Designing a nanobody against a BrnT family toxin

How can a binder grip a surface that mixes charged side chains, hydrophobic patches and exposed backbone? This site on a bacterial BrnT family toxin has all three: helices bearing glutamates and valines, and a neighboring strand with backbone groups available for hydrogen bonding. Covering hydrophobic groups is generally favorable, but polar groups that lose their water need new partners.

Target sequence: MVKTLKIDRIIWDEWNVEHVARHGVVPHEVVEILHGEHVVKESYRERLKVVGETRSGRILAIAIHEDSENEYYVITARDADLGERGDYLREKEGQYEKE

Starting nanobody: QVQLVESGGGLVQAGGSLRLSCAASGRTFSINVMGWFRQAQGKEREFVATIFLSKGTTYYTNSVKGRFTISRDDATNTVYLQMNSLKPEDTAIYYCAAININNYDPNNPFGITTYWGQGTQVTVSS

Modelled complex:
Amino acid sequence: MVKTLKIDRIIWDEWNVEHVARHGVVPHEVVEILHGEHVVKESYRERLKVVGETRSGRILAIAIHEDSENEYYVITARDADLGERGDYLREKEGQYEKE
Amino acid sequence: QVQLVESGGGLVQAGGSLRLSCAASGRTFSINVMGWFRQAQGKEREFVATIFLSKGTTYYTNSVKGRFTISRDDATNTVYLQMNSLKPEDTAIYYCAAININNYDPNNPFGITTYWGQGTQVTVSS
Repeated sequence: MVKTLKIDRIIWDEWNVEHVARHGVVPHEVVEILHGEHVVKESYRERLKVVGETRSGRILAIAIHEDSENEYYVITARDADLGERGDYLREKEGQYEKE
Repeated sequence: QVQLVESGGGLVQAGGSLRLSCAASGRTFSINVMGWFRQAQGKEREFVATIFLSKGTTYYTNSVKGRFTISRDDATNTVYLQMNSLKPEDTAIYYCAAININNYDPNNPFGITTYWGQGTQVTVSS
């Protein structure tokens, strides 16, 4: 389930910037993951959960919602928990084996 | 374009205090959030504190709550980090950051621009 989302625009406001800041996350880290390699799952309330790795190696779990075609609102972002981290690393390894 | 210049770093004994300053210049009217990050040698850059310029709301990482205070002076476009009760673990390069939110710039699909200062060293000796 490693894939790259088609993203035309990422939508920020002071609310979601503040929300990710509570977890020590900057918007740039979210942008790196959303436009990089990541694992995507559908989640509750029509959200997507995106788990990926920043350029510095930090693994985040990001919740997004598609408000318009290929335009995504960032709901929250935080450090991935142990399970999310493990799932991401396993999917990343499986991707390399399929290449 | 926004330029950020940090100052106020230095060497201090544990238990001491320092005040960092970040002077913003250029297109500062577009900045929504300013903050401080730090990077200890061999570690990732980590969040320290932010201030949201519209409301003055502040957030801190847990390890600095009660010891550090972020504040601003709108007249001088300057943000401060007052660091009290310093510990050796606070030793790092401290970076100022500024965030512009711009969702509908046709040349920027990311919705934000982040500006970084050059950093100022803080060293806390035991």

Every structure and binding outcome here is computed, with nothing measured by experiment. Numbering is sequential along each chain and follows no antibody scheme. Target residues are identified as the toxin's, and all others belong to the nanobody.

In the starting model, the CDR2 binding loop faces the toxin's helix around Glu18, CDR3 runs along its Arg9 to Trp12, and the framework touches its Gly24, Val26 and Ser56. Each mutant is made from the current lead and compared with it, beginning with this design.

Mutant 1. What does Ser54Asn/Thr57Gly/Asp105Asn, spanning CDR2 and CDR3, do? Prediction: It is expected to reduce affinity. Asn54 keeps the hydrogen bond to the toxin's Glu14 and adds packing, but Gly57 gives up a faint contact with its Glu18. Asn105 and the unchanged Asn103 both lose backbone hydrogen bonds with the toxin's Arg9, which new contacts from Tyr104 and Phe110 apparently fail to offset.

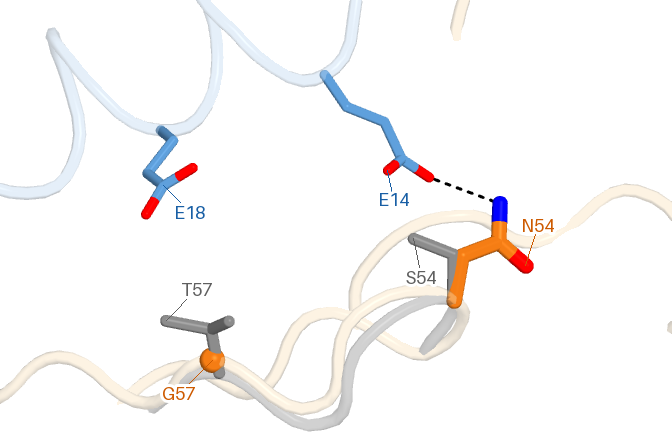
Ser54Asn/Thr57Gly near the toxin's Glu14 and Glu18, with old side chains gray, new ones orange and toxin residues blue. These views use one predicted model apiece and draw its polar contacts as dashes; the description keeps to bonds found in a majority of the models.

Mutant 2. How does Ser54Ala/Phe110Pro fare? Prediction: A large predicted loss, with no reliable pose. Alanine lacks the hydroxyl that bonded to the toxin's Glu14. In CDR3, Phe110 lay against the toxin's Val31 and His35 and made a backbone hydrogen bond with its Trp12, which proline's constrained backbone may not support.

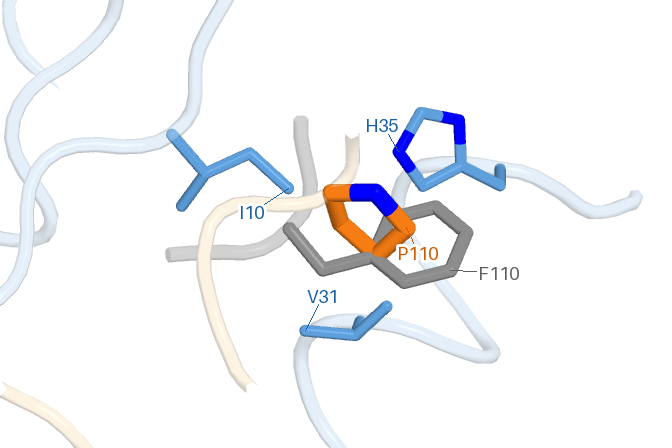
Phe110Pro near the toxin's Ile10, Val31 and His35.

Mutant 3. What follows from Asn32Asp/Ser54Ala/Phe110Gln? Prediction: Expected affinity falls sharply, and the pose is uncertain. Asn32 in CDR1 grazed the toxin's Glu14, so aspartate could bring repulsion just as the Ser54 hydroxyl disappears. Gln110 also replaces a packing ring, and the three effects cannot be separated.

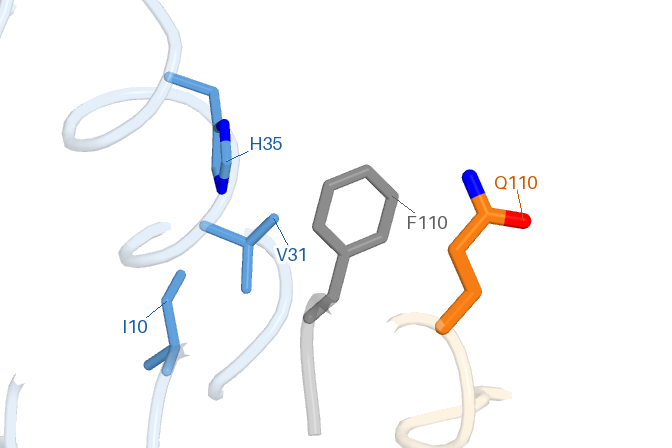
Phe110Gln, overlaid on the earlier pose, near the toxin's Ile10, Val31 and His35.

Mutant 4. What happens with Tyr104Ala/Gly111Ala in CDR3? Prediction: This is expected to reduce affinity greatly, and no dependable complex emerges. Alanine removes the ring that rested on the toxin's Arg9 and Ile11. Gly111 lightly touched the toxin's Ile10 and Trp12, where even a methyl group might crowd the interface or alter the loop.

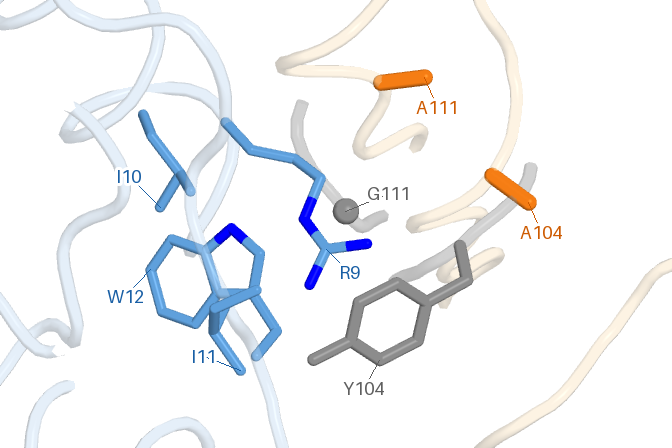
Tyr104Ala/Gly111Ala near the toxin's Arg9, Ile10, Ile11 and Trp12.

Mutant 5. What is the effect of Ile101Arg/Asn103Lys/Tyr104Asp? Prediction: The predicted loss is large, and the binder finds no settled position. Ile101 nestled among the toxin's Trp12, Asp13, Glu14 and Val17, while Asn103 and Tyr104 lined its strand. Although acidic partners are nearby, three new charges probably fit this close-packed stretch poorly.

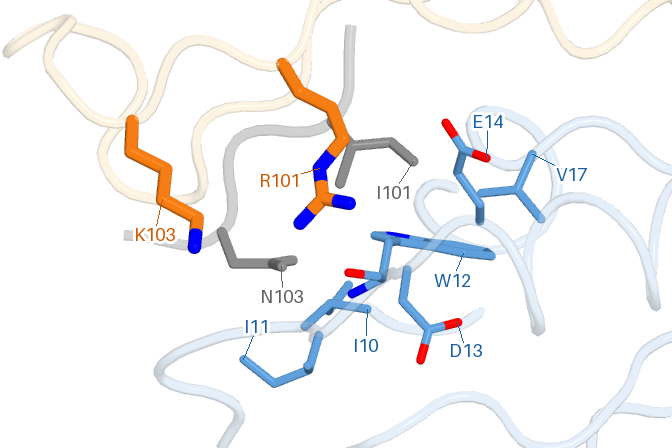
Ile101Arg/Asn103Lys, overlaid on the earlier pose, near the toxin's Ile10 to Glu14 and Val17.

Mutant 6. How does Pro109Asp/Gly111Val compare? Prediction: It brings a steep predicted loss, without a trustworthy pose. Pro109 formed a backbone-to-backbone hydrogen bond with the toxin's Ile10. Aspartate could make that bond too, but losing proline's rigidity and adding a branched side chain at 111 may distort CDR3.

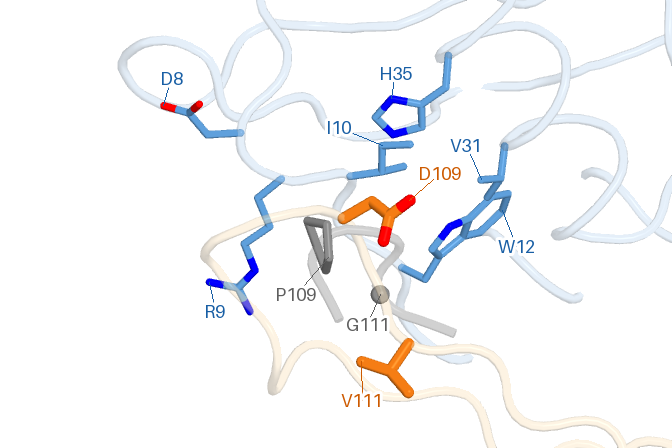
Pro109Asp/Gly111Val near the toxin's Asp8, Arg9, Ile10 and Trp12.

Mutant 7. What does Asn32Thr/Tyr59Glu/Ile99Trp do across the three loops? Prediction: Affinity is expected to fall, and the binding geometry is unresolved. Tyr59 both packed against and hydrogen-bonded to the toxin's Glu18 and Arg22, and glutamate might attract the arginine but repel Glu18. Trp99 adds bulk where isoleucine met the toxin's Pro27, while Thr32 alters only a marginal contact.

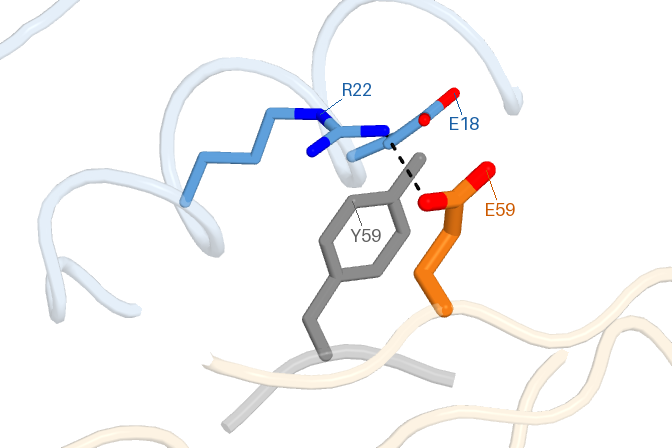
Tyr59Glu near the toxin's Glu18 and Arg22.

Mutant 8. Where does Thr50Arg/Tyr59Gly/Phe110Thr leave the design? Prediction: At a large predicted loss, with no credible placement. The rings that covered the toxin's Glu18, Arg22, Val31 and His35 are gone. A long arginine may also be hard to accommodate in CDR2, where Thr50 only brushed the toxin's Ala21.

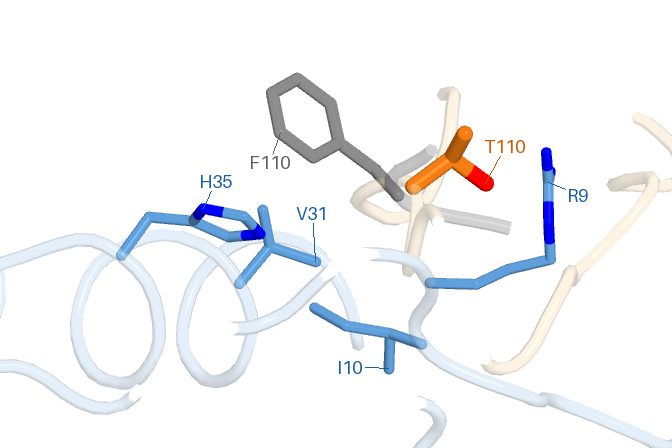
Phe110Thr, overlaid on the earlier pose, near the toxin's Arg9, Ile10, Val31 and His35.

Mutant 9. What comes of Asn32Tyr/Ser54Ala/Pro109Thr? Prediction: The result is a predicted loss and a doubtful pose. Near the toxin's Glu14, a hydrogen-bonding hydroxyl goes from position 54 and a bulky ring arrives at 32. Threonine may also loosen the backbone that Pro109 presented to the toxin's Ile10.

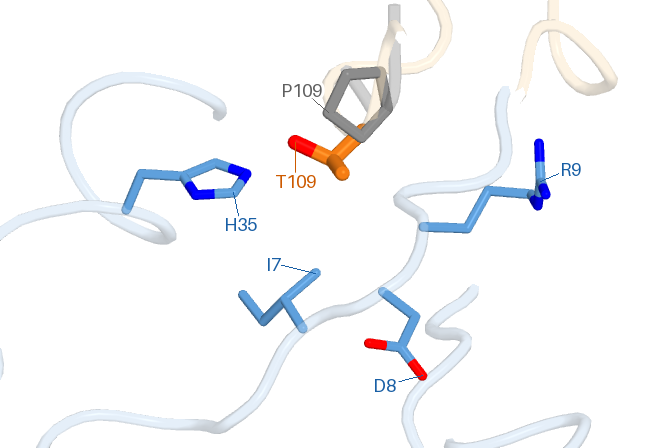
Pro109Thr near the toxin's Ile7, Asp8, Arg9 and His35.

Mutant 10. How does CDR3 respond to Ile99Trp/Ile101His/Gly111Trp? Prediction: Expected affinity drops steeply, with no reliable model of the complex. Rings replace the isoleucines that met the toxin's Pro27 and its patch around Trp12 and Val17, along with the glycine beside its Ile10. Crowding is a plausible cause.

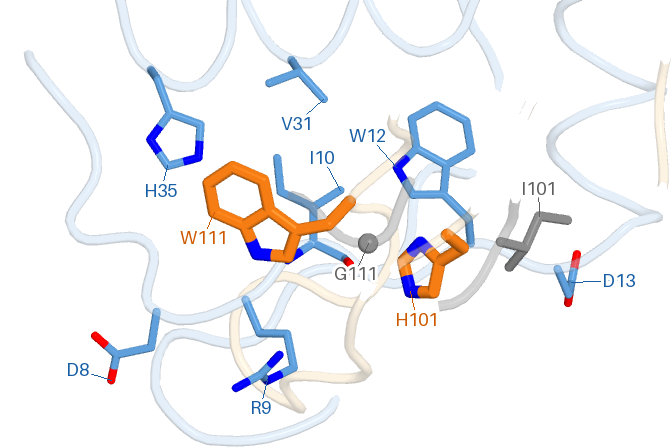
Ile101His/Gly111Trp, overlaid on the earlier pose, near the toxin's Arg9, Ile10, Trp12 and Asp13.

Mutant 11. What about Phe52His/Asp105Gln/Pro109Glu? Prediction: A large predicted loss, with the pose left in doubt. Phe52 in CDR2 rested on the toxin's Val17 and Glu18, and histidine offers a less hydrophobic face. The other changes affect residues whose backbones bonded to the toxin's Arg9 and Ile10, so CDR3 may shift as well.

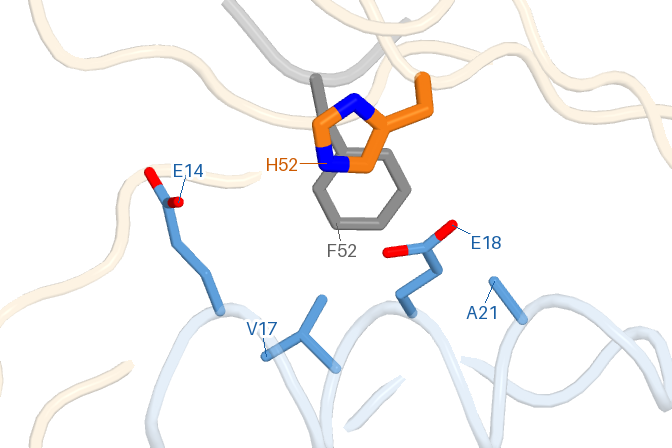
Phe52His near the toxin's Glu14, Val17, Glu18 and Ala21.

Mutant 12. What does Tyr104Phe/Pro109Asp/Ile112Arg yield? Prediction: It is expected to reduce affinity severely, and no stable placement is found. Phe104 retains a ring that could pack on the toxin's Arg9 and Ile11. Likelier causes are the missing proline and the charge at 112, where isoleucine met the toxin's hydrophobic Trp12, Pro27 and Val31.

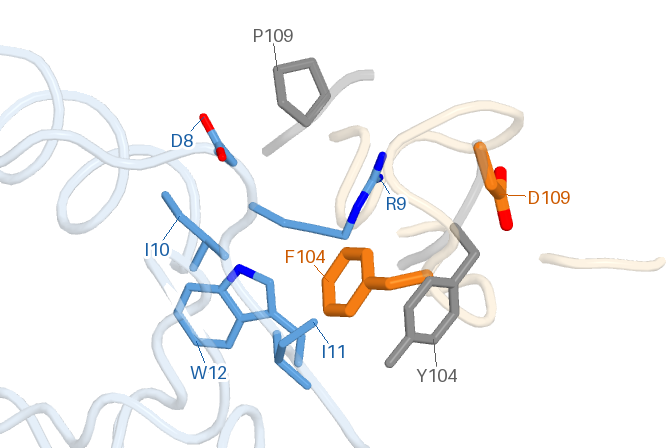
Tyr104Phe/Pro109Asp, overlaid on the earlier pose, near the toxin's Asp8 to Trp12.

Mutant 13. How does Thr57Asn/Asn103Ser fare? Prediction: A predicted gain, making this the current lead. Asn57 hydrogen-bonds to the toxin's Glu18, which threonine only grazed, and Phe110 now also reaches its Ile7, Ile10 and Leu34. However, Ser103 keeps none of asparagine's steady strand contacts, Ile101 leaves the toxin's Trp12, and Asp105 loses its bond with the toxin's Arg9. The new amide bond may help, but the contacts only partly explain the result.

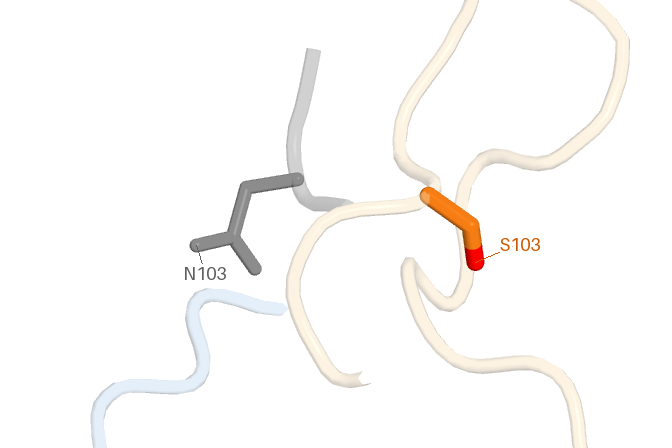
Asn103Ser, with the old binder overlaid on the new pose and no toxin residue close enough to draw.

Mutant 14. What is the effect of Phe52Ser/Ser54Phe/Ile99Ala? Prediction: Expected affinity falls far below that of the current lead, and the pose is unreliable. Ser52 can hardly cover the toxin's Val17, Glu18 and Ala21 as the ring did, and the Phe54 side chain cannot hydrogen-bond to its Glu14. Ile99 had only a slight contact with the toxin's Pro27, so the CDR2 changes probably matter more.

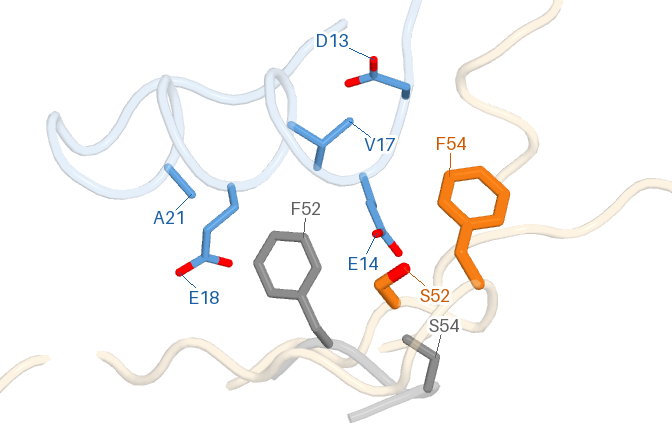
Phe52Ser/Ser54Phe near the toxin's Glu14, Val17, Glu18 and Ala21.

Mutant 15. What happens with Phe110Trp/Gly111Leu? Prediction: The predicted loss is large, with no convincing pose. Phe110 already sat among the toxin's Ile7, Ile10, Val31, Leu34 and His35. A larger ring there, with leucine replacing the adjacent glycine, may exceed the available room.

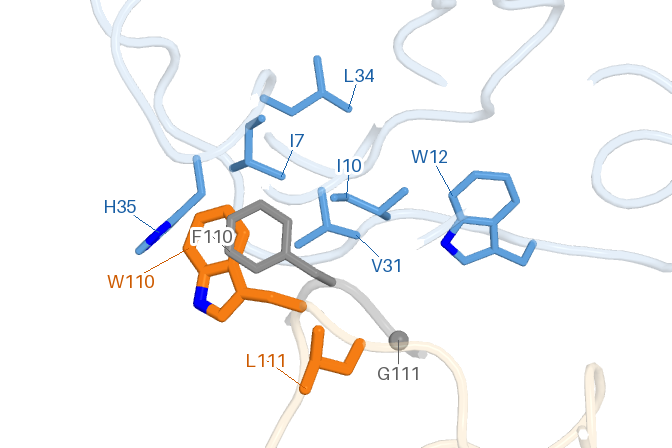
Phe110Trp/Gly111Leu near the toxin's Ile7, Ile10, Trp12, Val31, Leu34 and His35.

Mutant 16. What follows from Lys55Asn/Phe110Asp/Ile112Val? Prediction: It is expected to enhance affinity and becomes the current lead, retaining Asn57 and Ser103. In CDR2, Asn55 hydrogen-bonds to the toxin's Glu18, whereas lysine had no steady contact. Asp110 gives up much of the ring's packing but keeps the Val31 contact and Trp12 backbone bond on the toxin, and adds a hydrogen bond to its His35. Val112 still meets the toxin's Trp12 and Pro27, though no longer its His28 or Val31. Ile101 returns to the toxin's Trp12, and Ser103 gains a backbone bond with its Arg9 as Tyr104 leaves that residue. Well-placed polar bonds may outweigh the lost packing, but no change is tested alone.

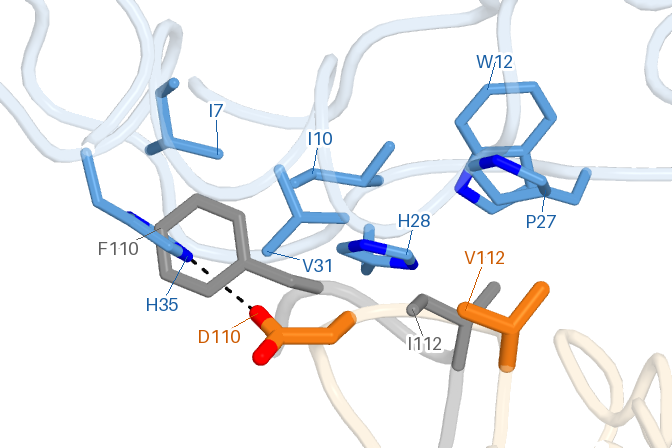
Phe110Asp/Ile112Val near the toxin's Trp12, Pro27, His28, Val31 and His35.

Mutant 17. How does Pro106Asp/Gly111Phe in CDR3 compare? Prediction: It gives a large predicted loss. Asp106 has no steady contact where proline skimmed the toxin's Arg9. Phe111 packs on that arginine and Asp110 gains the toxin's Ile10, but Ser103 loses its Arg9 bond and Ile11 packing on the toxin, and framework Phe47 leaves the toxin's Val26. The new ring may come at the cost of the surrounding fit.

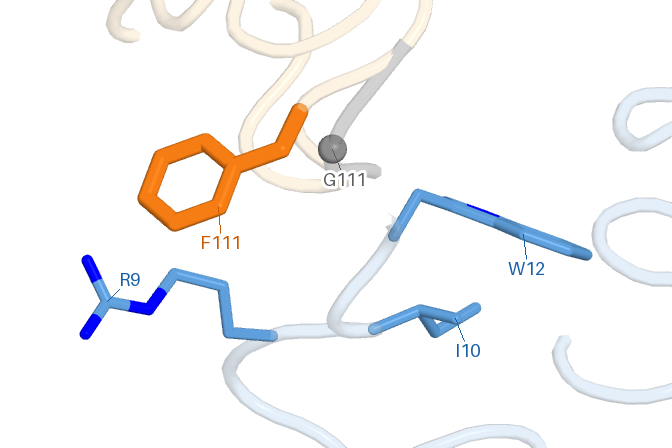
Gly111Phe near the toxin's Arg9, Ile10 and Trp12.

Mutant 18. What does Val33Trp/Phe52Tyr/Gly111Trp do? Prediction: Affinity is expected to drop sharply, and no dependable pose remains. Val33 in CDR1 lay at the edge of the toxin's Val17, Phe52 covered its Val17, Glu18 and Ala21, and Gly111 skirted its Ile10 and Trp12. All three side chains grow, which suggests crowding.

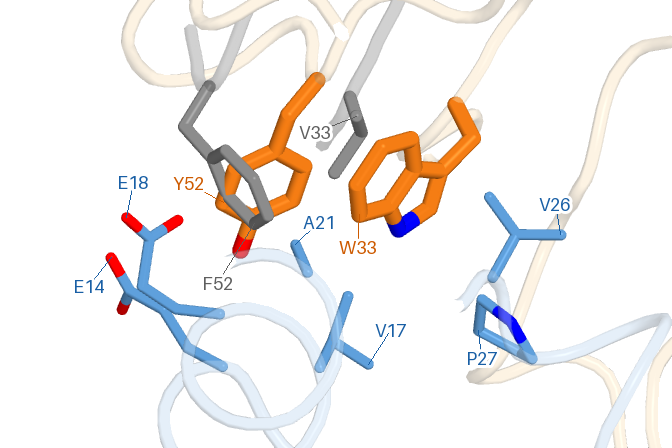
Phe52Tyr/Val33Trp near the toxin's Glu14, Val17, Glu18, Ala21, Val26 and Pro27.

The best design overall is mutant 16, which carries Lys55Asn/Thr57Asn/Asn103Ser/Phe110Asp/Ile112Val. It shows a large predicted gain over the start, with moderate confidence in the modelled interface.

Final nanobody: QVQLVESGGGLVQAGGSLRLSCAASGRTFSINVMGWFRQAQGKEREFVATIFLSNGNTYYTNSVKGRFTISRDDATNTVYLQMNSLKPEDTAIYYCAAININSYDPNNPDGVTTYWGQGTQVTVSS

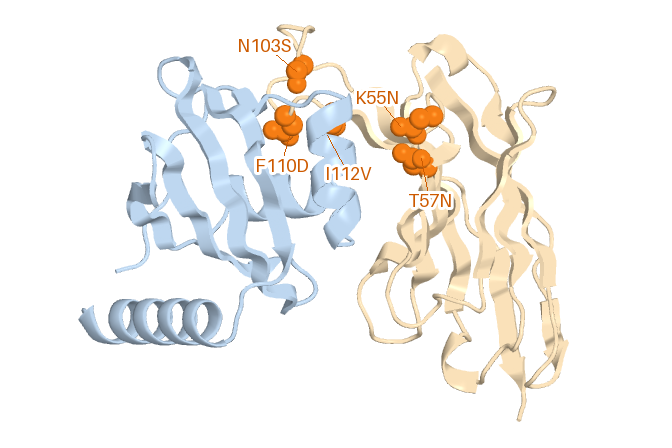
The final complex, with the toxin pale blue, the nanobody pale orange and side chains that differ from the start as orange spheres.

What does this target want from a binder? Every mutant combines changes, so preferences at single positions are inferences. On the toxin's acidic helix, the predictions favor neutral hydrogen-bond donors: Ser54 for its Glu14, and Asn55, Asn57 and Tyr59 for its Glu18. Hydrophobic Phe52 and Ile101 cover the toxin's neighboring Val17.

Along the toxin's Arg9 to Trp12, the predictions favor a CDR3 that makes backbone hydrogen bonds, through Ser103, Asp105, Pro109 and Asp110. Position 110 accommodates phenylalanine for packing or, in the best design, aspartate bonded to the toxin's His35. Position 112 suits an aliphatic side chain against the toxin's Trp12 and Pro27. The framework completes the interface, with Phe37, Phe47 and Trp116 on the toxin's Gly24 to His28 stretch and Glu44 in a salt bridge with its Arg55.

The predictions disfavor replacing Gly111, Pro109, Phe52 or Tyr59, since every mutant that does so has a predicted loss. They also argue against removing the hydrogen-bonding group at 54, placing arginine at 101 or 112, and adding bulky rings where the fit is already close.